How does a nanobody grip a helical surface where oily and charged groups lie side by side? That is the problem posed by this site on the GemA protein from Hyphomicrobiales. Aromatic rings and leucines offer surface to bury, but their polar neighbours give up water only at a cost.

The target sequence, which may be a single domain of the protein: MTPKQIALIKVAKRQLGLTDDQYRALLLWAGGVESAKDLDAAGFERVMGYLTRLGFKSDWSKRTFGNRPGMASPKQVDLIRDLWRDYSGADDDAALGRWLERSYGVSSLRFLDAPAAQKAITGLRAMTRRKVARTA

The starting nanobody: QVQLQESGGGLVQPGGSLRLSCAASGSTISSNFVGWYRQAPGKQREPVAISGSGLPPDYAEPVKGRFTISRDNAQNKVYLQMNSLKPEDTAVYYCWLYDDSTSRSSWGQGTQVTVSS

The predicted pose of the binder on its target:
């Protein structure tokens, strides 16, 4: 690994908001190493492919994360945030992340794939219907 | 100490399906990374699938669209559903767990999958 390749992975870790444990597990899974400096070429490609799928090097934004093949679309991301705000009363990404982790196994909306995003939309609509029914 | 026990391997014809299971003890899978690796004779162990710790599941390129990793947190088990199996999928499949609390990996002993007509 060159210093530029190591720096690129660390930038991706920061931009994607990966925890140290998420980052270490990815390095272990993709390359069998505990440090990015020890990745071989195949391991580097696997790590970068995964980070790219999560949105690294896309036209990144705080709100929609851009178009990322196989991941929640900008429209799905916007809709999930709107539905969460309607259900919870707040635009709180941390609370949404905790709900997503309990319900779909991802710690952030950024990490939600397209099929899970559709399930999350359906689930949030059902939760809102039940909440409205209780207060009617 | 974490122990992992794989099961569900066997002999299957090309195009067939198998579901591998991994029972974990000594750690919970709900808060940890879990995954599957495989090793064919004379080859290096290679990653197959990963799940957990708040990230979406991911797969090695040769198995994308055919294999699905899943978890049953109540039973503390990890699964690998393998569809459309090919002879090149023949390998010993290993369960893997990364324990966040100890920052250590654990491996199962492996289960043989053989795809042959």
């Amino acid at each position: 690994m060159t210093p530029k390749q190591i720096a690129l992975i660390k930038v991706a870790k920061r931009q994607l908001g990966l925890t140290d444990d998420q980052y270490r597990a990815l390095l272990l899974w993709a390359g069998g190493v505990e440090s990015a400096k020890d990745l071989d070429a195949a391991g580097f490609e696997r790590v970068m492919g995964y980070l790219t799928r999560l949105g690294f090097k896309s036209d990144w934004s705080k709100r929609t994360f851009g178009n990322r093949p196989g991941m929640a679309s900008p429209k799905q991301v916007d809709l999930i945030r709107d539905l969460w705000r309607d259900y919870s009363g707040a635009d709180d990404d941390a609370a949404l992340g905790r709900w997503l982790e309990r319900s779909y196994g991802v710690s952030s909306l950024r990490f939600l794939d397209a099929p899970a995003a559709q399930k999350a939309i359906t689930g949030l609509r059902a939760m809102t219907r039940r909440k409205v029914a209780r207060t009617a | 100490q974490v122990q992992l026990q794989e099961s569900g391997g066997g002999l299957v014809q090309p195009g067939g399906s198998l579901r591998l299971s991994c029972a974990a003890s000594g750690s919970t899978i709900s808060s940890n990374f879990v995954g599957w690796y495989r090793q064919a004779p004379g080859k290096q162990r290679e990653p197959v699938a990963i799940s957990g710790s708040g990230l979406p599941p991911d797969y090695a390129e040769p198995v994308k669209g055919r294999f699905t990793i899943s978890r049953d947190n109540a039973q503390n088990k990890v699964y690998l559903q393998m569809n459309s199996l090919k002879p090149e999928d023949t390998a010993v499949y290993y369960c893997w767990l990364y324990d966040d609390s100890t920052s250590r990996s654990s491996w199962g002993q492996g289960t043989q999958v053989t795809v042959s007509s």

Nothing here has been assayed: the structures and all effects on binding are a model's predictions. Residues are numbered sequentially along each chain, with no antibody scheme. We compare each mutant with the best design so far, which we call the reference.

## Mutant 1: position 53

We begin in the binder's CDR2 loop, with threonine in place of Ser53, whose backbone hydrogen-bonds to the target's Gln22. Predicted affinity is essentially unchanged, and the starting design remains the reference. Threonine makes the same bond, as we might expect of a contact that uses the main chain.

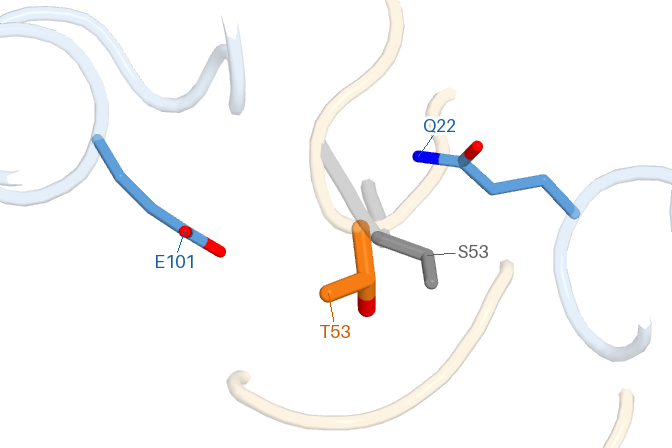
Threonine (orange) in place of Ser53 (gray), with target residues Gln22 and Glu101 in blue. In every panel, a dashed line is a polar contact in that particular model; the discussion ignores those that don't recur across predictions.

## Mutant 2: positions 33 and 100

Here we have histidine in place of Phe33 in CDR1, and threonine in place of Asp100 in CDR3. The phenylalanine rests on the target's Gln22 and Ala25, while the aspartate lies against another negative charge, the target's Asp21.

The pair is predicted to improve binding, and both replacements enter the reference. His33 touches Ala25 and Asp21 and hydrogen-bonds to the latter's backbone. Thr100 still touches Asp21, but carries no charge. Relief of repulsion and the new bond are both plausible causes, and this mutant cannot separate them.

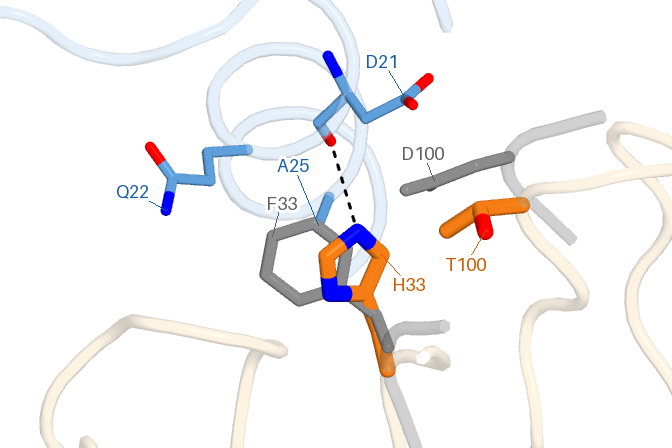
Histidine in place of Phe33 and threonine in place of Asp100, with the target's Asp21, Gln22 and Ala25.

## Mutant 3: position 55

Next comes glycine in place of Leu55, a CDR2 residue that leans on the target's Gln22 and Phe111. The mutant underperforms badly in silico and is dropped. The model cannot place it reliably, so we can only infer that the lost nonpolar bulk, or a floppier loop, is responsible.

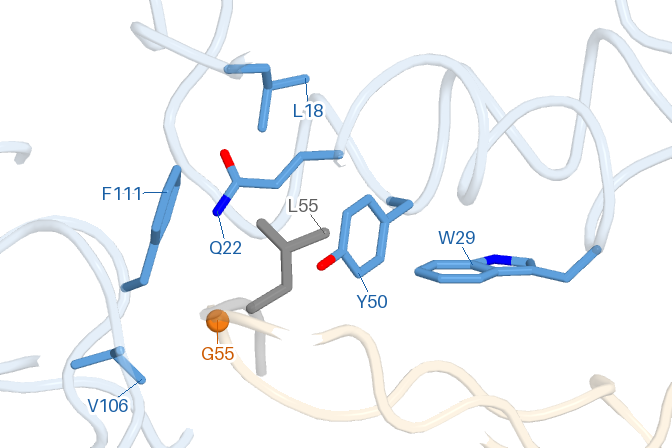
Glycine in place of Leu55, overlaid on the reference pose, with target residues including Gln22, Tyr50 and Phe111.

## Mutant 4: position 33

Now take leucine in place of His33, the binder residue that touches the target's Ala25 and bonds to the backbone of its Asp21. Predicted affinity decreases, so histidine stays. Leucine reaches only Ala25, and a backbone hydrogen bond between the binder's Gly54 and the target's Gly105 also disappears. Leucine may simply fit this spot less well.

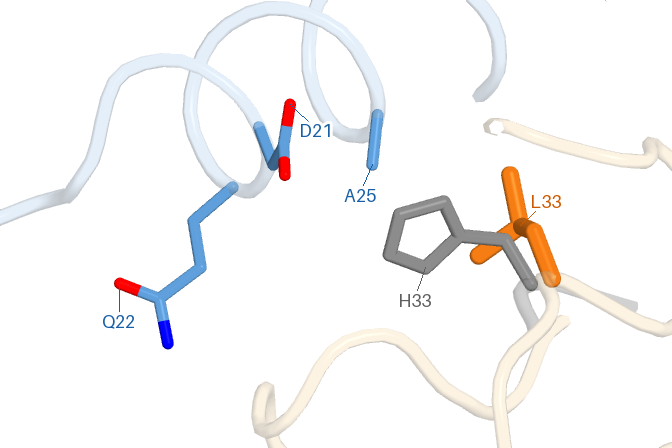
Leucine in place of His33, beside the target's Asp21, Gln22 and Ala25.

## Mutant 5: position 33

What about valine in place of His33, facing the same target residues, Asp21 and Ala25? Predicted binding holds level, and the reference is unchanged. Valine loses the same contacts as leucine, so the histidine's hydrogen bond seems dispensable. This time, though, the binder's Tyr37 and Asp58 gain packing against the target's Trp29 and Arg53, respectively, which may compensate.

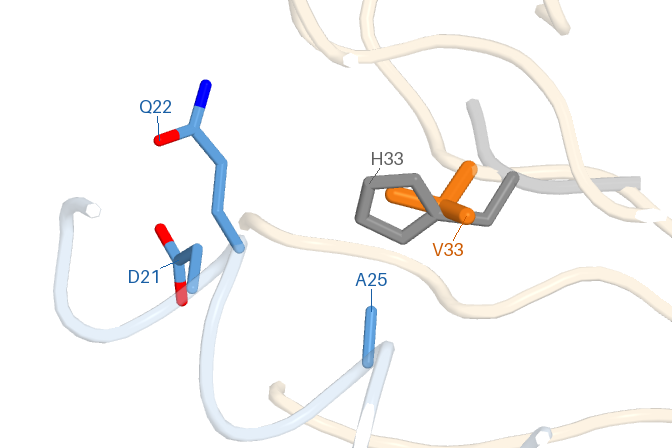
Valine in place of His33, beside the target's Asp21, Gln22 and Ala25.

## Mutant 6: position 56

Back in CDR2, we have histidine in place of Pro56. The proline nestles among the target's Tyr50, Leu54, Met71 and Phe111, and its backbone hydrogen-bonds to that tyrosine. The replacement is predicted to impair binding severely, and proline stays. No trustworthy pose emerges. A compact, rigid ring probably suits these largely nonpolar surroundings better than a bigger, polar one.

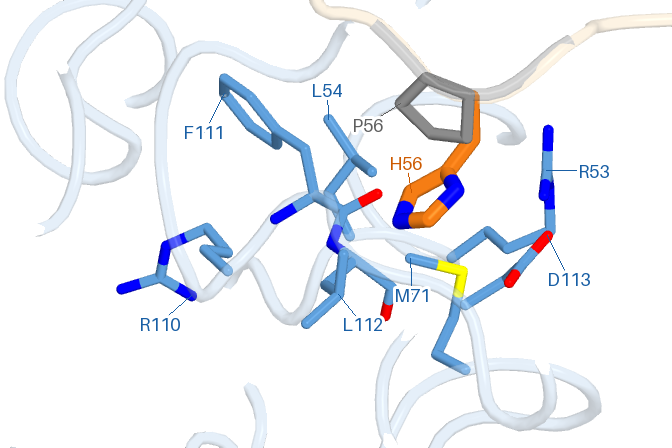
Histidine in place of Pro56, overlaid on the reference pose, with target residues including Leu54, Met71 and Phe111.

## Mutant 7: position 58

Consider glycine in place of Asp58. This CDR2 aspartate lies against the target's Tyr50 and forms a salt bridge with its Arg53.

The modelled interface improves greatly, and this mutant becomes the reference. Gly58 only grazes the target's Trp29 and Tyr50. Meanwhile the binder's Tyr37 settles against Trp29, and its Pro56 loses packing against Tyr50. Why would giving up a salt bridge help? Perhaps fitting a side chain beside these rings, and stripping water from a charged one, costs more than the bridge repays.

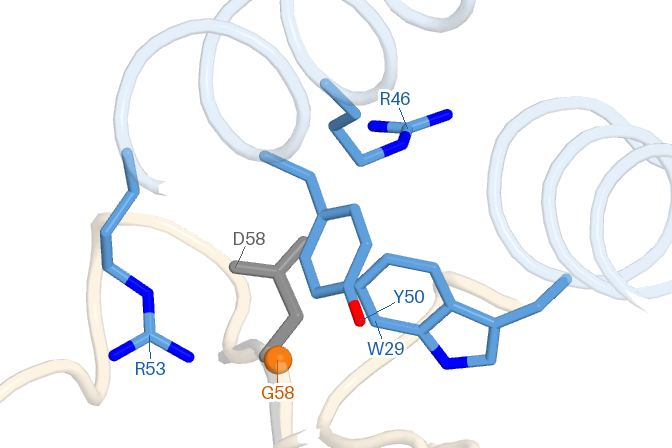
Glycine in place of Asp58, with the target's Trp29, Arg46, Tyr50 and Arg53.

## Mutant 8: positions 55 and 58

This mutant combines threonine in place of Leu55 with serine in place of Gly58. The leucine contacts the target's Gln22 and Phe111, and the glycine skims its Trp29 and Tyr50. Predicted affinity decreases sharply, and neither replacement is kept. There is no dependable pose to inspect, and either change, or both, could be responsible.

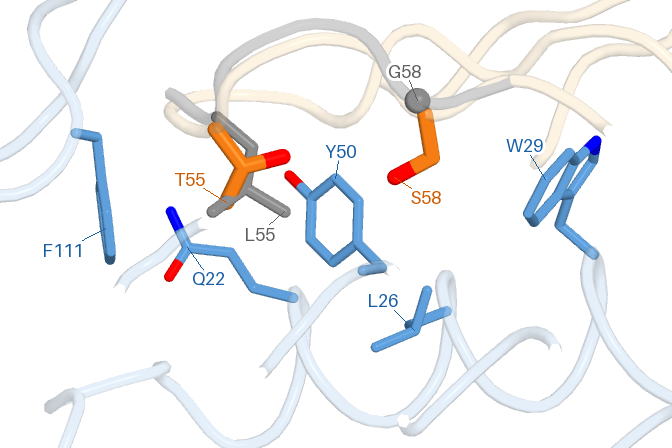
Threonine in place of Leu55 and serine in place of Gly58, overlaid on the reference pose, near the target's Gln22, Trp29, Tyr50 and Phe111.

## Mutant 9: position 54

Now we have proline in place of Gly54, a CDR2 residue whose backbone hydrogen-bonds to the target's Ser107. In silico, the mutant underperforms by a wide margin and is set aside. The model finds no convincing placement. Proline lacks an amide hydrogen and forbids many backbone angles open to glycine, so it may distort the loop.

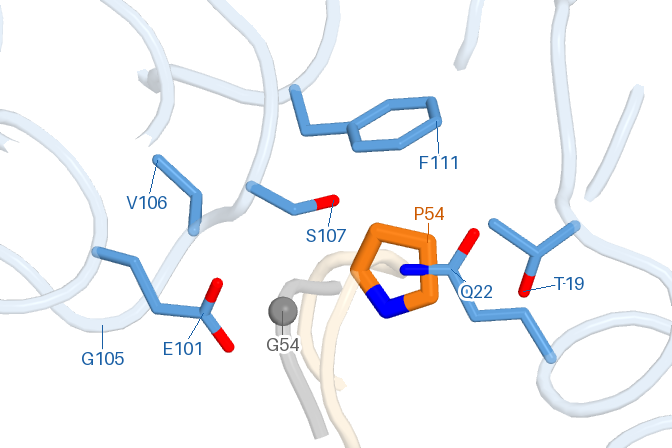
Proline in place of Gly54, overlaid on the reference pose, with target residues including Gln22, Gly105 and Ser107.

## Mutant 10: position 103

Over in CDR3, lysine goes in place of Ser103, which has no lasting contact with the target. Predicted affinity stays about where it was, and so serine remains. The lysine does form a salt bridge with the target's Asp21. An exposed ion pair may gain little when water already serves both charges well.

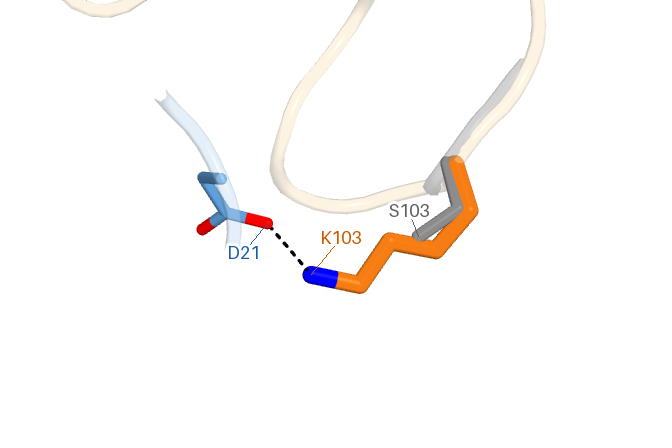
Lysine in place of Ser103, with the target's Asp21.

## Mutant 11: position 56

Next is leucine in place of Pro56, which in the current reference touches the target's Leu54, Met71 and Phe111 and bonds through its backbone to Tyr50. The modelled interface deteriorates, and we keep proline.

Leucine retains that bond and the Leu54 contact, but loses Met71 and Phe111. Its neighbours let go too: the binder's Gly54 releases the target's Ser107, and Leu55 leaves Phe111. New contacts from the binder's Ile50 and Glu61 apparently do not make up for this. Together with the histidine result, this suggests that proline shapes the loop.

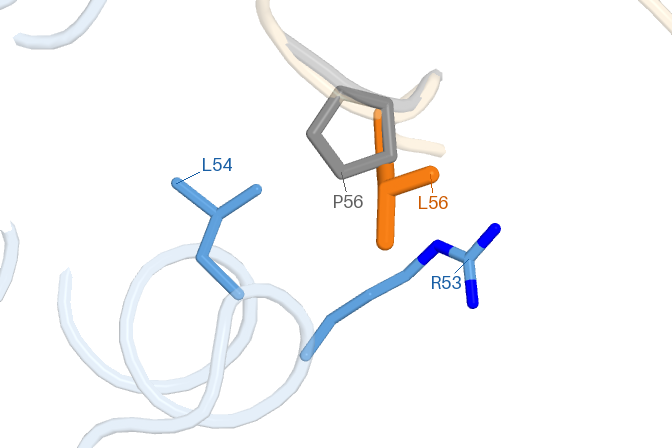
Leucine in place of Pro56, with the reference binder overlaid on the new pose, beside the target's Arg53 and Leu54.

## Mutant 12: position 105

Here proline goes in place of Ser105, a CDR3 residue that does not consistently touch the target. The replacement is predicted to be neutral and is not carried forward. Proline makes no regular contact either, and the loop seems to tolerate its stiffness.

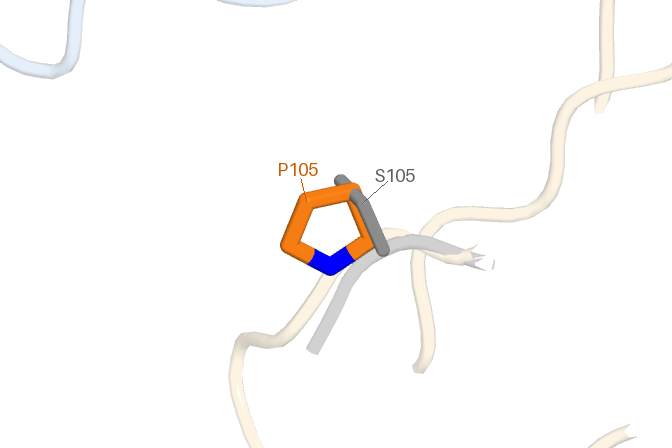
Proline in place of Ser105, with no target residue near enough to draw.

## Mutant 13: positions 53 and 55

We now pair glycine in place of Ser53 with valine in place of Leu55. The serine's backbone bonds to the target's Gln22, and the leucine rests on Gln22 and Phe111.

Predicted affinity decreases steeply, leaving the reference as it is. Those contacts all survive, although the binder's His33 and Trp96 lose packing against the target's Asp21 and Leu28, respectively. The local contacts do not explain so large a drop. Valine's shorter reach is one suspect, but glycine's flexibility could also contribute.

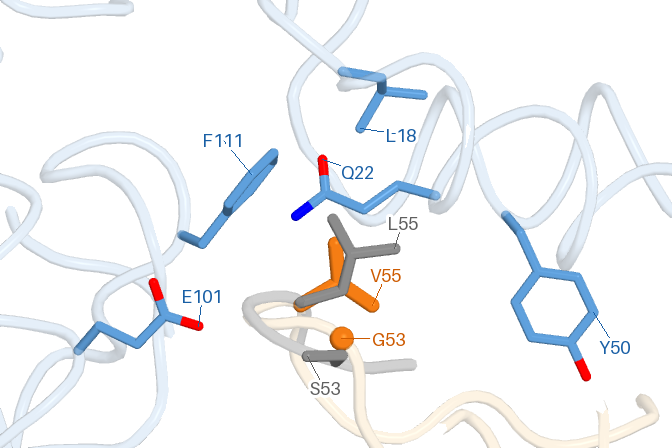
Glycine in place of Ser53 and valine in place of Leu55, with target residues including Leu18, Gln22 and Phe111.

## Mutant 14: position 58

Take threonine in place of Gly58, which only brushes the target's Trp29 and Tyr50. The modelled interface deteriorates markedly, so glycine stays. Threonine presses on the target's Tyr50 and Arg53, and the binder's Tyr59 gains a backbone bond to Arg53. However, the binder's Pro56 and Pro57 lose their backbone bonds to Tyr50 and Arg53. The added bulk may shift the loop out of position.

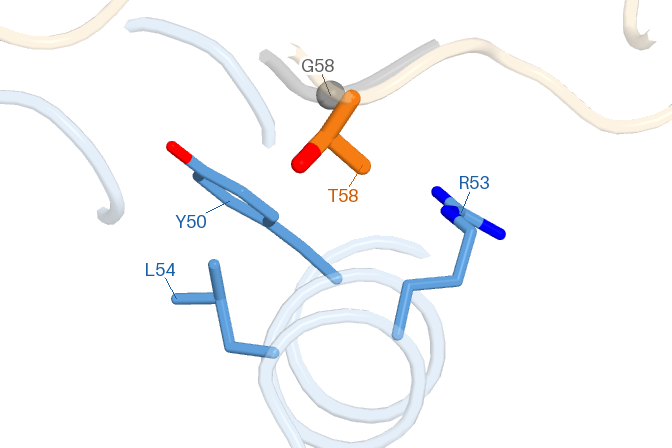
Threonine in place of Gly58, with the target's Tyr50, Arg53 and Leu54.

## Mutant 15: position 55

This time tyrosine goes in place of Leu55, against the target's Gln22 and Phe111. The change is predicted to impair binding heavily and is discarded. The model settles on no reliable arrangement. Since both glycine and tyrosine fare poorly here, the position appears to need a nonpolar group of about leucine's size and shape.

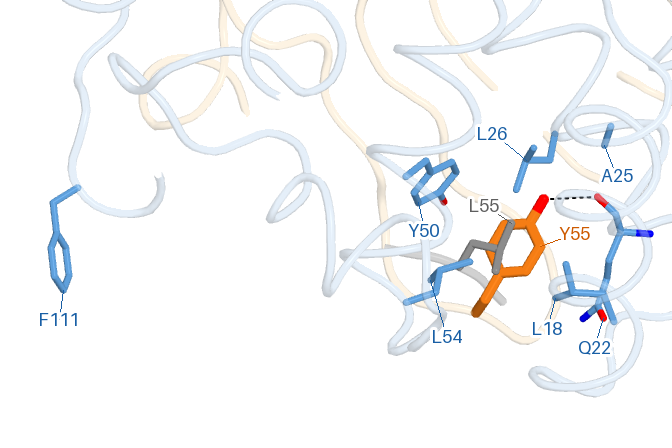
Tyrosine in place of Leu55, with target residues including Leu18, Gln22, Tyr50 and Phe111.

## Mutant 16: position 58

Alanine in place of Gly58 adds a methyl group where the binder lightly meets the target's Trp29 and Tyr50. The mutant strongly underperforms in silico, and the reference stands. Alanine packs against both rings, and the binder's Ile50 and Pro56 gain contacts too, so the contacts alone offer no explanation. Every side chain tried here loses to glycine, which hints at a very close approach or a backbone shape that only glycine adopts easily.

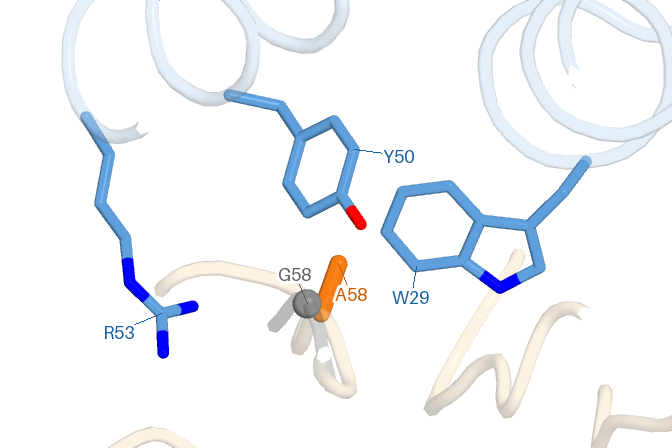
Alanine in place of Gly58, with the target's Trp29, Tyr50 and Arg53.

## Mutant 17: position 59

One step along CDR2, we have phenylalanine in place of Tyr59, which makes only glancing contact with the target's Trp29. We see no real change in predicted binding, and tyrosine is retained. Phenylalanine meets Trp29 just as lightly, suggesting that the hydroxyl contributes little.

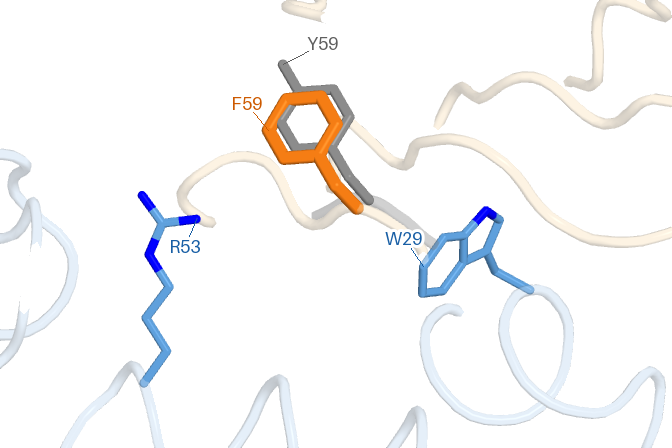
Phenylalanine in place of Tyr59, with the target's Trp29 and Arg53.

## Mutant 18: position 52

Now consider leucine in place of Gly52, a CDR2 residue with no persistent target contact. Predicted affinity increases, and the mutant becomes the reference. Leucine reaches the target's Ala25 and Tyr50, probably filling vacant space with nonpolar surface. That seems to outweigh the loss of backbone hydrogen bonds from the binder's Gly54 and Pro57 to the target's Ser107 and Arg53.

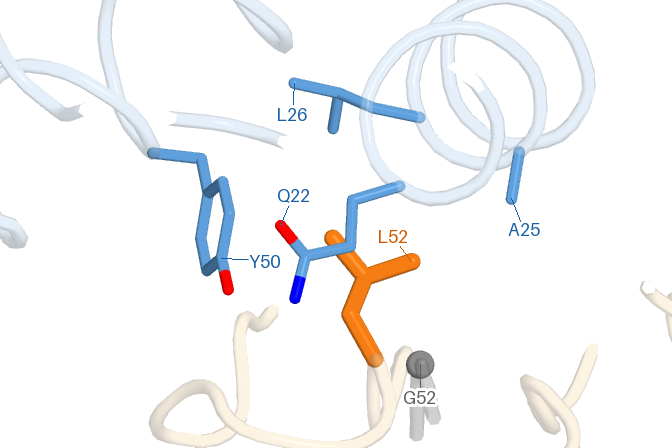
Leucine in place of Gly52, with the target's Gln22, Ala25, Leu26 and Tyr50.

## What the predictions favor

Mutant 18 is the best design overall. It carries His33, Leu52, Gly58 and Thr100, far outperforms the starting nanobody in silico, and has a confidently modelled interface.

Its sequence: QVQLQESGGGLVQPGGSLRLSCAASGSTISSNHVGWYRQAPGKQREPVAISLSGLPPGYAEPVKGRFTISRDNAQNKVYLQMNSLKPEDTAVYYCWLYDTSTSRSSWGQGTQVTVSS

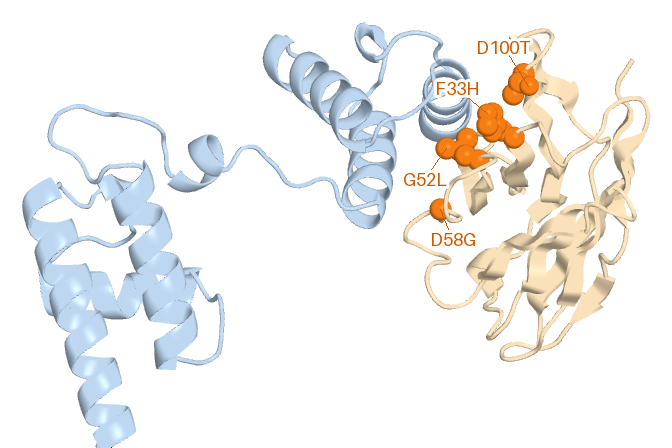
The final complex, with the target in pale blue, the binder in pale orange and the side chains that differ from the start as orange spheres.

So what does this target want? In the final model, its Trp29 is surrounded by the binder's Tyr37, Pro47, Ala49, Ile50 and Trp96, while the binder's Tyr98 covers the target's Asp21, Ala25 and Leu28. None of these binder residues is varied, so their importance is inferred from structure alone.

The strongest preferences lie in CDR2. The predictions favor leucine at 52, against the target's Ala25 and Tyr50, and leucine at 55, which ends up against its Leu18 and Gln22. They also favor proline at 56 and glycine at 58. Near the target's Asp21, they favor histidine or valine at binder position 33, together with an uncharged threonine at 100.

They argue against proline at 54, a much smaller or larger residue at 55, histidine or leucine at 56, leucine at 33, and even a methyl group at 58. Nor do they reward salt bridges or extra contacts for their own sake. They favor nonpolar bulk where there is room for it, on a loop that keeps its shape.